Target, a transcriptional regulator of fatty acid biosynthesis from Bacillota (possibly a single domain of it): MDRLELGIPELRERIKQMAEEARNKLQAIASTDVIGELIDLEVGKSGISIMTVTADMVLEKTQVARAHYIFAQANSLALAVVDAPAAVTGVANIKYKVPVRVGEKLVAKAEVVRKRGNKYFIWVKTRNDVEEVFRAKFIMVSLEHEGR

Starting minibinder, 72 residues: MTARERAIKLAKEIEEDGDYLVVNVKDEETGKRVAFVFDKDDIEEILEGASDETIEQILAELEDARDVFAEQ

Predicted structure:
């Protein structure tokens, strides 16, 4: 059976299965608190999430996404990348590059650029289908154990 | 230079290439975490209002951030 006989429903089903498997792995490892849909995670190294901007995320007057949703996608992704059962955001330096509006799909990509002890330095870059709309530089602090 | 003056200087340096700076510190009396959110215009006002103990915690976090954020 060639690809042309596989309709959109079959492709959609396959994508749903892949997304469910990724979610199950994430819940077993790290966080149910990821904002958006986590589509790739290499714990301790990198991650990717997607968030579609919905009507409840925008300012009524301008239809521009509330900044805290964009930050929350990035922050939750960075926390999920930390190789520890618990972590907190210690420092974030963030930049909102382009206004984001309802209906946009935002792809956030997180990368661990440095680890020093229990601190993970994580860059997150978020883009729509045209350009980078946001970036963050994080220090995430792992809470691995007591007494150390 | 006082710890407060240095914290203001570092926060301004880090914030130069950004819109907001967030520093999360732990309140030692309650054990709860408190987030400080700065834009470019309110760094001095916020840090001048913080306790000396809070300034030392913020400064330690800003030192770590400056060391690595500047490399990238």
């Amino acid at each position: 059976m060639d690809r042309l006989e596989l309709g959109i429903p079959e492709l959609r089903e396959r994508i749903k299965q892949m997304a469910e498997e990724a979610r199950n792995k994430l819940q077993a490892i790290a966080s149910t608190d990821v904002i958006g849909e986590l589509i790739d995670l290499e714990v301790g190294k990198s991650g990717i999430s997607i968030m579609t901007v919905t009507a409840d995320m925008v300012l009524e007057k301008t239809q521009v996404a509330r900044a805290h949703y964009i930050f929350a996608q990035a922050n939750s992704l960075a926390l999920a990348v930390v190789d520890a059962p618990a972590a907190v955001t210690g420092v974030a330096n963030i930049k909102y590059k382009v206004p984001v509006r309802v209906g946009e799909k935002l792809v956030a990509k997180a990368e661990v650029v440095r680890k020093r002890g229990n601190k993970y330095f994580i860059w997150v870059k978020t883009r729509n289908d045209v350009e980078e709309v946001f970036r963050a530089k994080f220090i995430m602090v792992s809470l691995e154990h007591e007494g150390r | 230079m006082t710890a407060r003056e240095r914290a203001i200087k570092l926060a301004k340096e880090i914030e130069e290439d950004g819109d907001y700076l967030v520093v999360n510190v732990k309140d030692e009396e309650t054990g709860k975490r408190v987030a400080f959110v700065f834009d470019k215009d309110d760094i001095e006002e916020i840090l001048e209002g913080a306790s000396d103990e809070t300034i030392e915690q913020i400064l330690a976090e800003l030192e770590d951030a400056r060391d690595v954020f500047a490399e990238q």

The site lay mainly on the target's β-strands. The binder's first strand paired with the edge formed by target residues 89–96, and the binder's third helix lay across the neighboring face, where hydrophobic target residues such as V91, F121 and I139 were flanked by R114, R116 and K119. Nothing was tested at the bench: all structures and effects on binding are model predictions. Each candidate was made from, and compared with, the leading design at that point, called the parent.

## Candidate 1

Y20W, A65M and F69M together underperformed the parent by a wide margin in silico, and no reliable complex was predicted. In the parent, binder strand residue Y20 had paired with target I94 and rested against Y96. In the third helix, F69 had lain among target V91, W123 and I139, with A65 just grazing V91 and I139. Crowding or the loss of a fitted ring could have been responsible, but the mutations could not be separated.

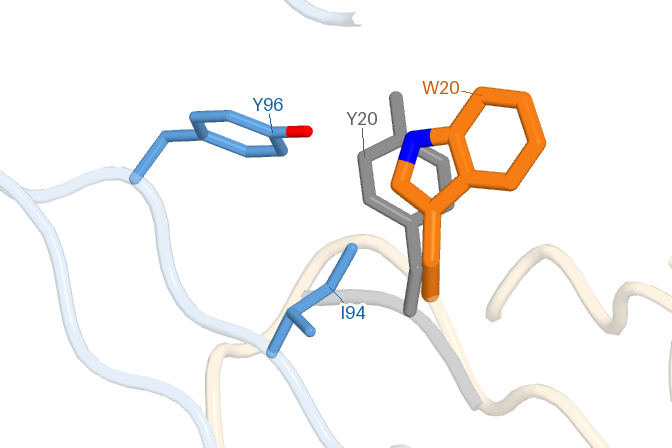
Y20W overlaid on the parent's pose near target I94 and Y96, with the old side chain in gray, the new one in orange and target residues in blue. Throughout, dashed lines are the polar contacts of just the one model drawn; a bond that most other predictions lack is treated as absent in the text.

## Candidate 2

The calculation strongly disfavored I14K, E15Q and E61Q. In the binder's first helix, side-chain contacts with target N93 gave way to hydrogen bonds involving backbone. Position 61, in the third helix, exchanged its salt bridge with target K119 for contact with G90 and V91. Binder D17 also lost its salt bridge to target K95, and a new one between binder E16 and target K137 apparently did not compensate.

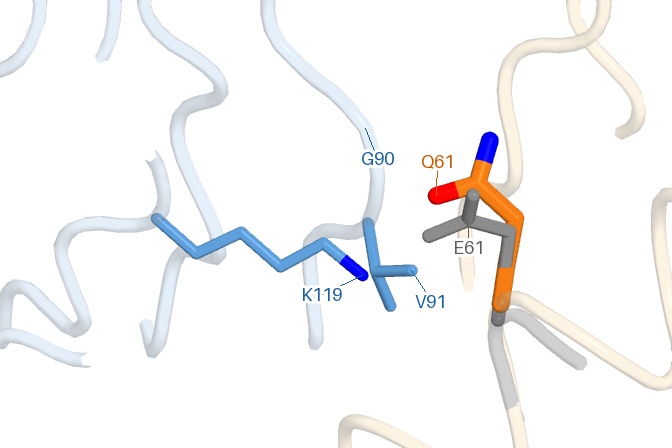
E61Q with target G90, V91 and K119.

## Candidate 3

L21R, V22A and V68I were heavily disfavored, leaving the binding mode unresolved. Binder strand residues L21 and V22 had touched target N93 and A92, respectively, and helix residue V68 had met F121 and W123. Added charge, a smaller strand side chain and extra bulk against the aromatic rings were all plausible causes.

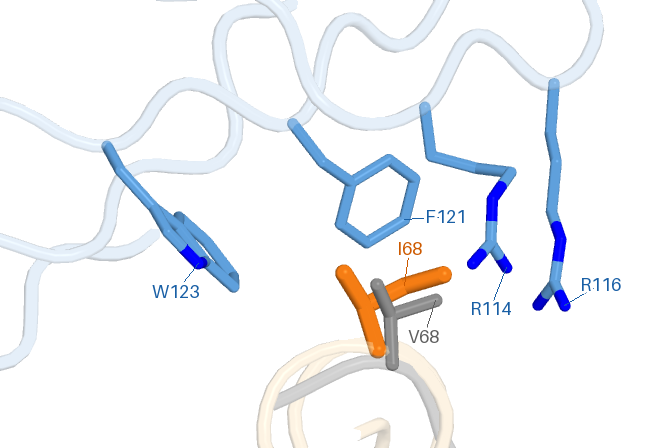
V68I overlaid on the parent's pose, with target R114, R116, F121 and W123.

## Candidate 4

A candidate carrying D19F, A65G and F69L fell far short of the parent in silico and had no dependable placement. Binder D19, at the start of the first strand, had hydrogen-bonded to the backbone of target I94 and Y96. Phenylalanine has no polar side-chain group, glycine tends to weaken helices, and leucine may have filled the space of F69 poorly.

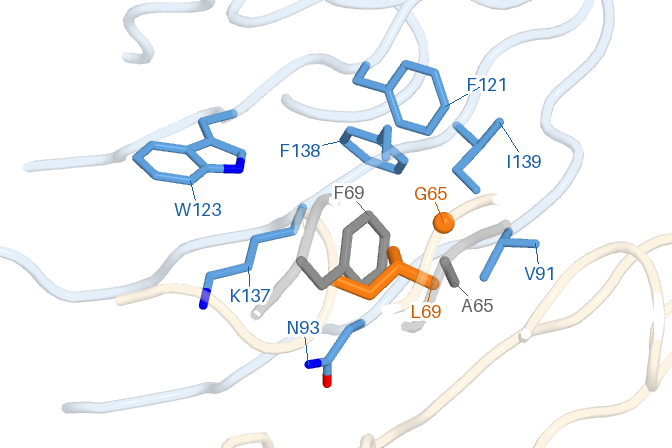
F69L and A65G with target V91, F121, W123 and I139.

## Candidate 5

R33K alone underperformed in silico. Arginine, on the binder's second strand, had rested against target V88, which lysine hardly reached. Because the positive charge was retained, the result suggested that the length and flat guanidinium group of arginine mattered here.

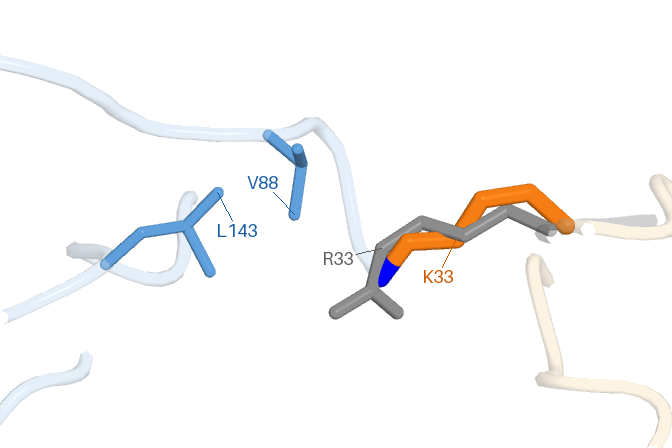
R33K with target V88 and L143.

## Candidate 6

With G18S, the calculation showed no clear preference, and the parent was retained. Glycine, in the loop before the binder's first strand, had only brushed the target, whereas serine hydrogen-bonded to target N93. However, binder E15 lost its own bond to N93, and binder D17 lost its salt bridge to target R135. Gains and losses may have canceled.

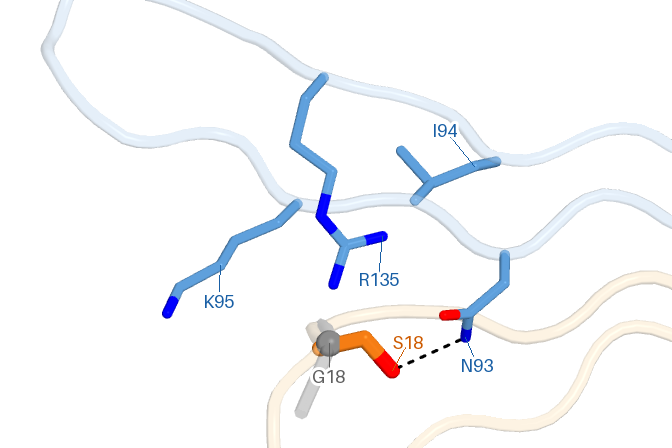
G18S with target N93, I94, K95 and R135.

## Candidate 7

D67N was sharply disfavored by the calculation, which no longer placed the binder with confidence. This third-helix aspartate had formed a salt bridge with target R116. Asparagine is nearly the same size but neutral, so the lost charge pairing probably contributed.

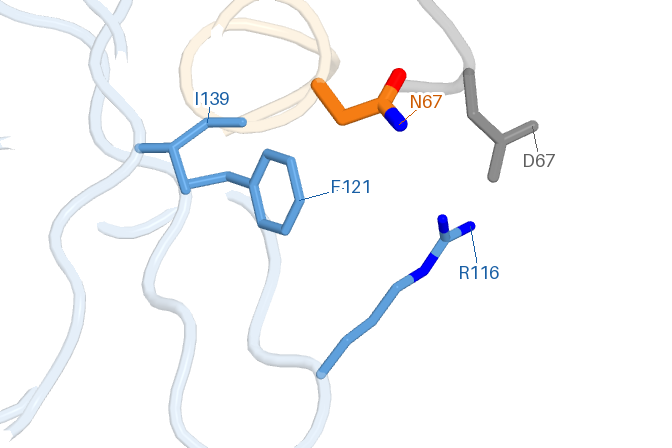
D67N overlaid on the parent's pose, with target R116, F121 and I139.

## Candidate 8

On its own, D19Y greatly underperformed in silico and yielded no trustworthy complex. The aspartate had lain against target K95 and hydrogen-bonded to the backbone of Y96. A small acidic group probably suited this polar end of the strand pairing better than a bulky ring, consistent with the earlier candidate containing D19F.

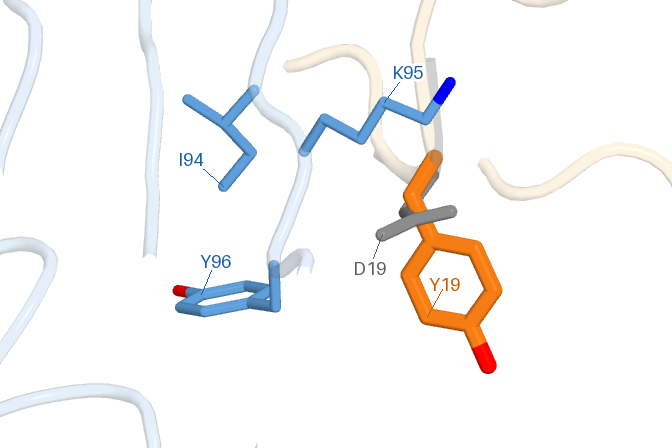
D19Y with target I94, K95 and Y96.

## Candidate 9

The combination of D17S, D19L and R33I was also strongly disfavored, with no settled binding mode. Binder loop residue D17 had formed salt bridges with target K95 and R135, so replacing both it and D19 removed negative charge beside a basic patch. Binder R33, the partner of target V88, was shortened as well. Any of these changes could have contributed.

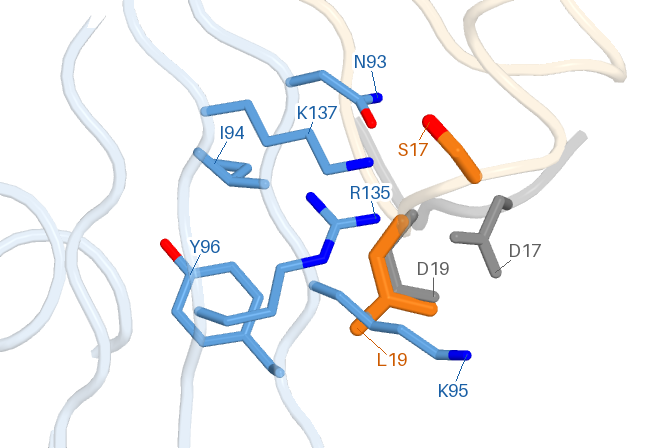
D19L and D17S overlaid on the parent's pose, with target I94, K95, Y96 and R135.

## Candidate 10

V68T underperformed severely in silico, and the complex could not be modeled reliably. Threonine resembles valine in shape but replaces a methyl group with a hydroxyl. That polar group was probably ill suited to the spot where the binder helix met the rings of target F121 and W123.

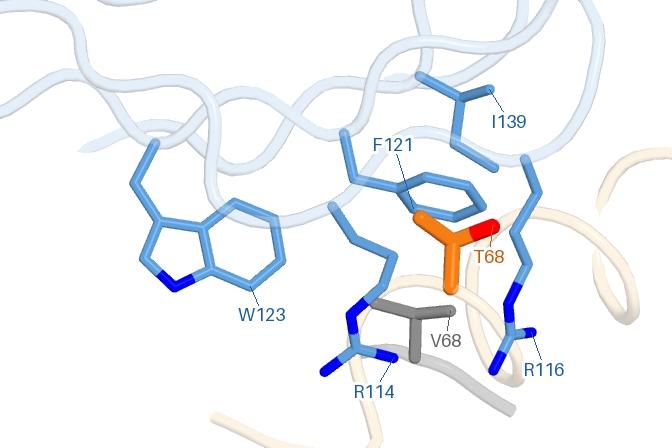
V68T overlaid on the parent's pose, with target R116, F121, W123 and I139.

## Candidate 11

E15L, G18S and V22I together outperformed the parent in silico, and this candidate became the new parent. Binder I22 kept the backbone pairing with target A92 and extended its side chain to target I15 and F71. Binder S18 hydrogen-bonded to target N93, while L15 gave up the glutamate's bond to that residue and made no persistent contact. Since G18S alone had been neutral, the added hydrophobic reach of I22 was an appealing explanation, although it was never isolated.

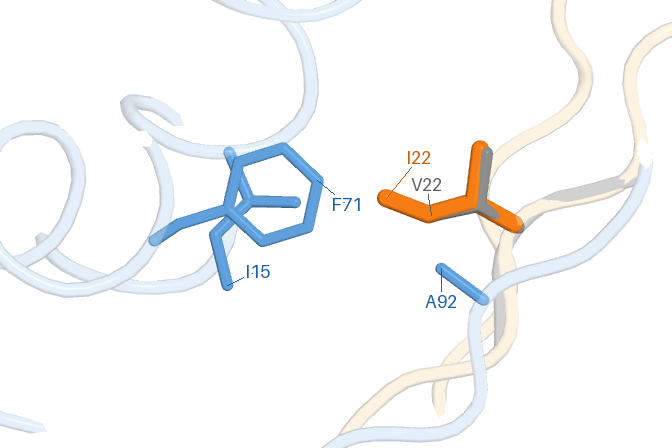
V22I with target I15, F71 and A92, the old binder overlaid on the new pose.

## Candidate 12

The calculation disfavored K32D by a large margin. On the binder's second strand, lysine had made only glancing contact with target R23, and aspartate made no lasting contact. These contacts did not explain the result, though aspartate's poor fit to β-strands may have affected the binder's own fold.

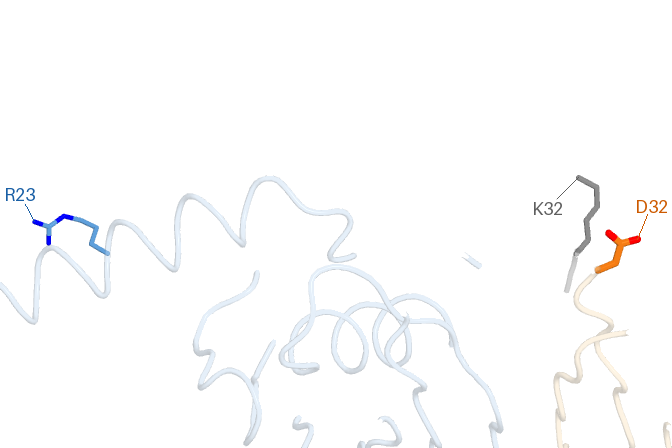
K32D with target R23.

## Candidate 13

V37I, D42L and D67T underperformed as a group in silico. Binder strand position 37 lost contact with target K16, and loop position 42 lost a marginal one with R12. T67 only skimmed target R116, with no salt bridge, and binder F69 shifted from target V91 and N93 toward V113 and F121. A complex was still predicted, so the charge at position 67 appeared helpful but not indispensable in this parent.

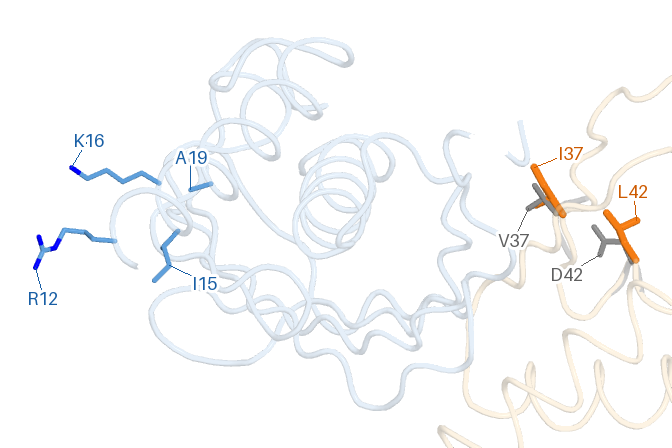
V37I and D42L with target R12, I15, K16 and A19.

## Candidate 14

S18R, A65L and E71L were markedly disfavored, and no credible binding mode emerged. Binder S18 had hydrogen-bonded to target N93, and arginine would have brought positive charge close to K95 and R135. In the third helix, leucine enlarged position 65 near target V91 and I139, while E71L removed the partner of target R114. Their individual effects remained unknown.

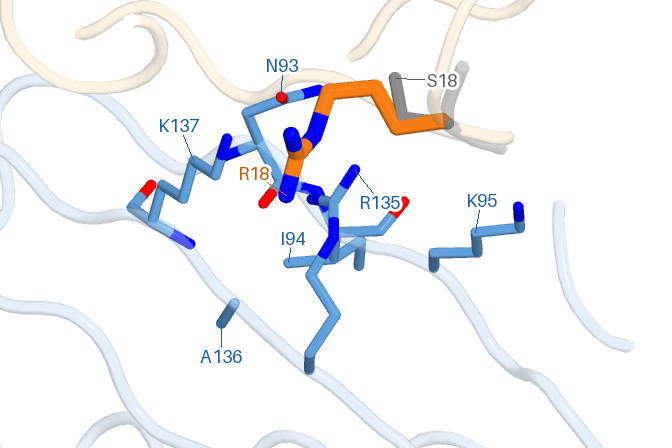
S18R overlaid on the parent's pose, with target N93, K95, R135 and K137.

## Candidate 15

E61F outperformed the parent in silico and was carried forward. The binder's third helix gave up a salt bridge to target K119 and instead laid a ring across G90, V91, I139 and V141. Covering this nonpolar patch was apparently worth more than the charge pair. Binder F69 also moved, leaving target V91, N93 and I139 for V113, F121 and I122.

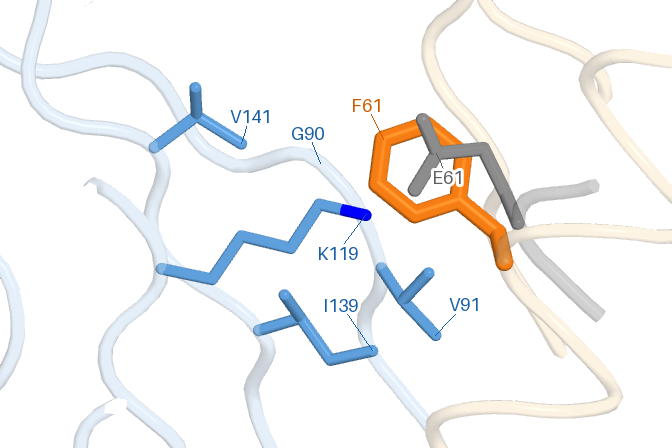
E61F with target G90, V91, K119, I139 and V141.

## Candidate 16

F61L performed about as well as the parent in silico, so phenylalanine was kept. Leucine retained contact with target V91 but not with G90, I139 or V141. The tie suggested that hydrophobic character at this binder position mattered more than aromaticity or the full spread of contacts.

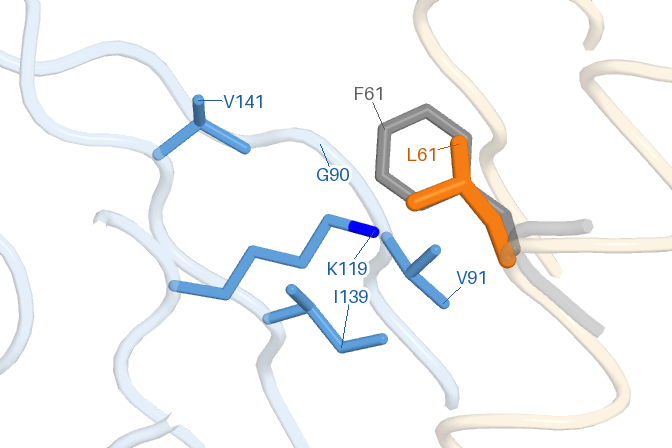
F61L with target G90, V91, K119, I139 and V141.

## Final design and requirements of the site

Candidate 15 was the best design overall. It carried E15L, G18S, V22I and E61F, far outperformed the starting binder in silico, and had a confidently predicted interface.

Final sequence: MTARERAIKLAKEILEDSDYLIVNVKDEETGKRVAFVFDKDDIEEILEGASDETIEQILAFLEDARDVFAEQ

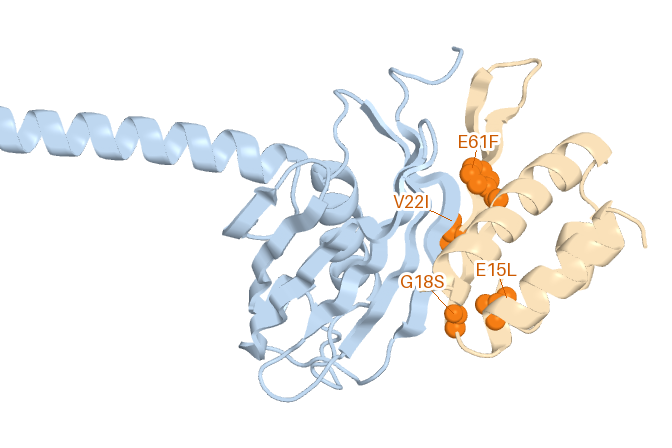
The final complex, with the target in pale blue, the binder in pale orange and side chains that differ from the start as orange spheres.

The predictions favored a binder strand, residues 19–24, paired through its backbone with the target edge at G90, A92 and I94. In the best design, Y20 lay against target I94 and Y96, and I22 reached F71. At one end of the pairing, acidic D17 and D19 faced the basic patch of target K95 and R135, and a small residue at position 18 sufficed. At the other end, arginine was preferred to lysine at position 33, beside target V88.

On the binder's third helix, the predictions favored phenylalanine or leucine at position 61 over target V91, and nonpolar valine at position 68 against F121. Aspartates at 64 and 67 paired with target K119 and R116. Every candidate that altered A65 or F69 was disfavored, although always alongside other mutations, so keeping a small residue at 65 and the ring at 69 was the cautious choice. The clearest changes to avoid, each disfavored by the calculation on its own, were a bulky ring at 19, aspartate at 32, a neutral amide at 67 and a hydroxyl at 68.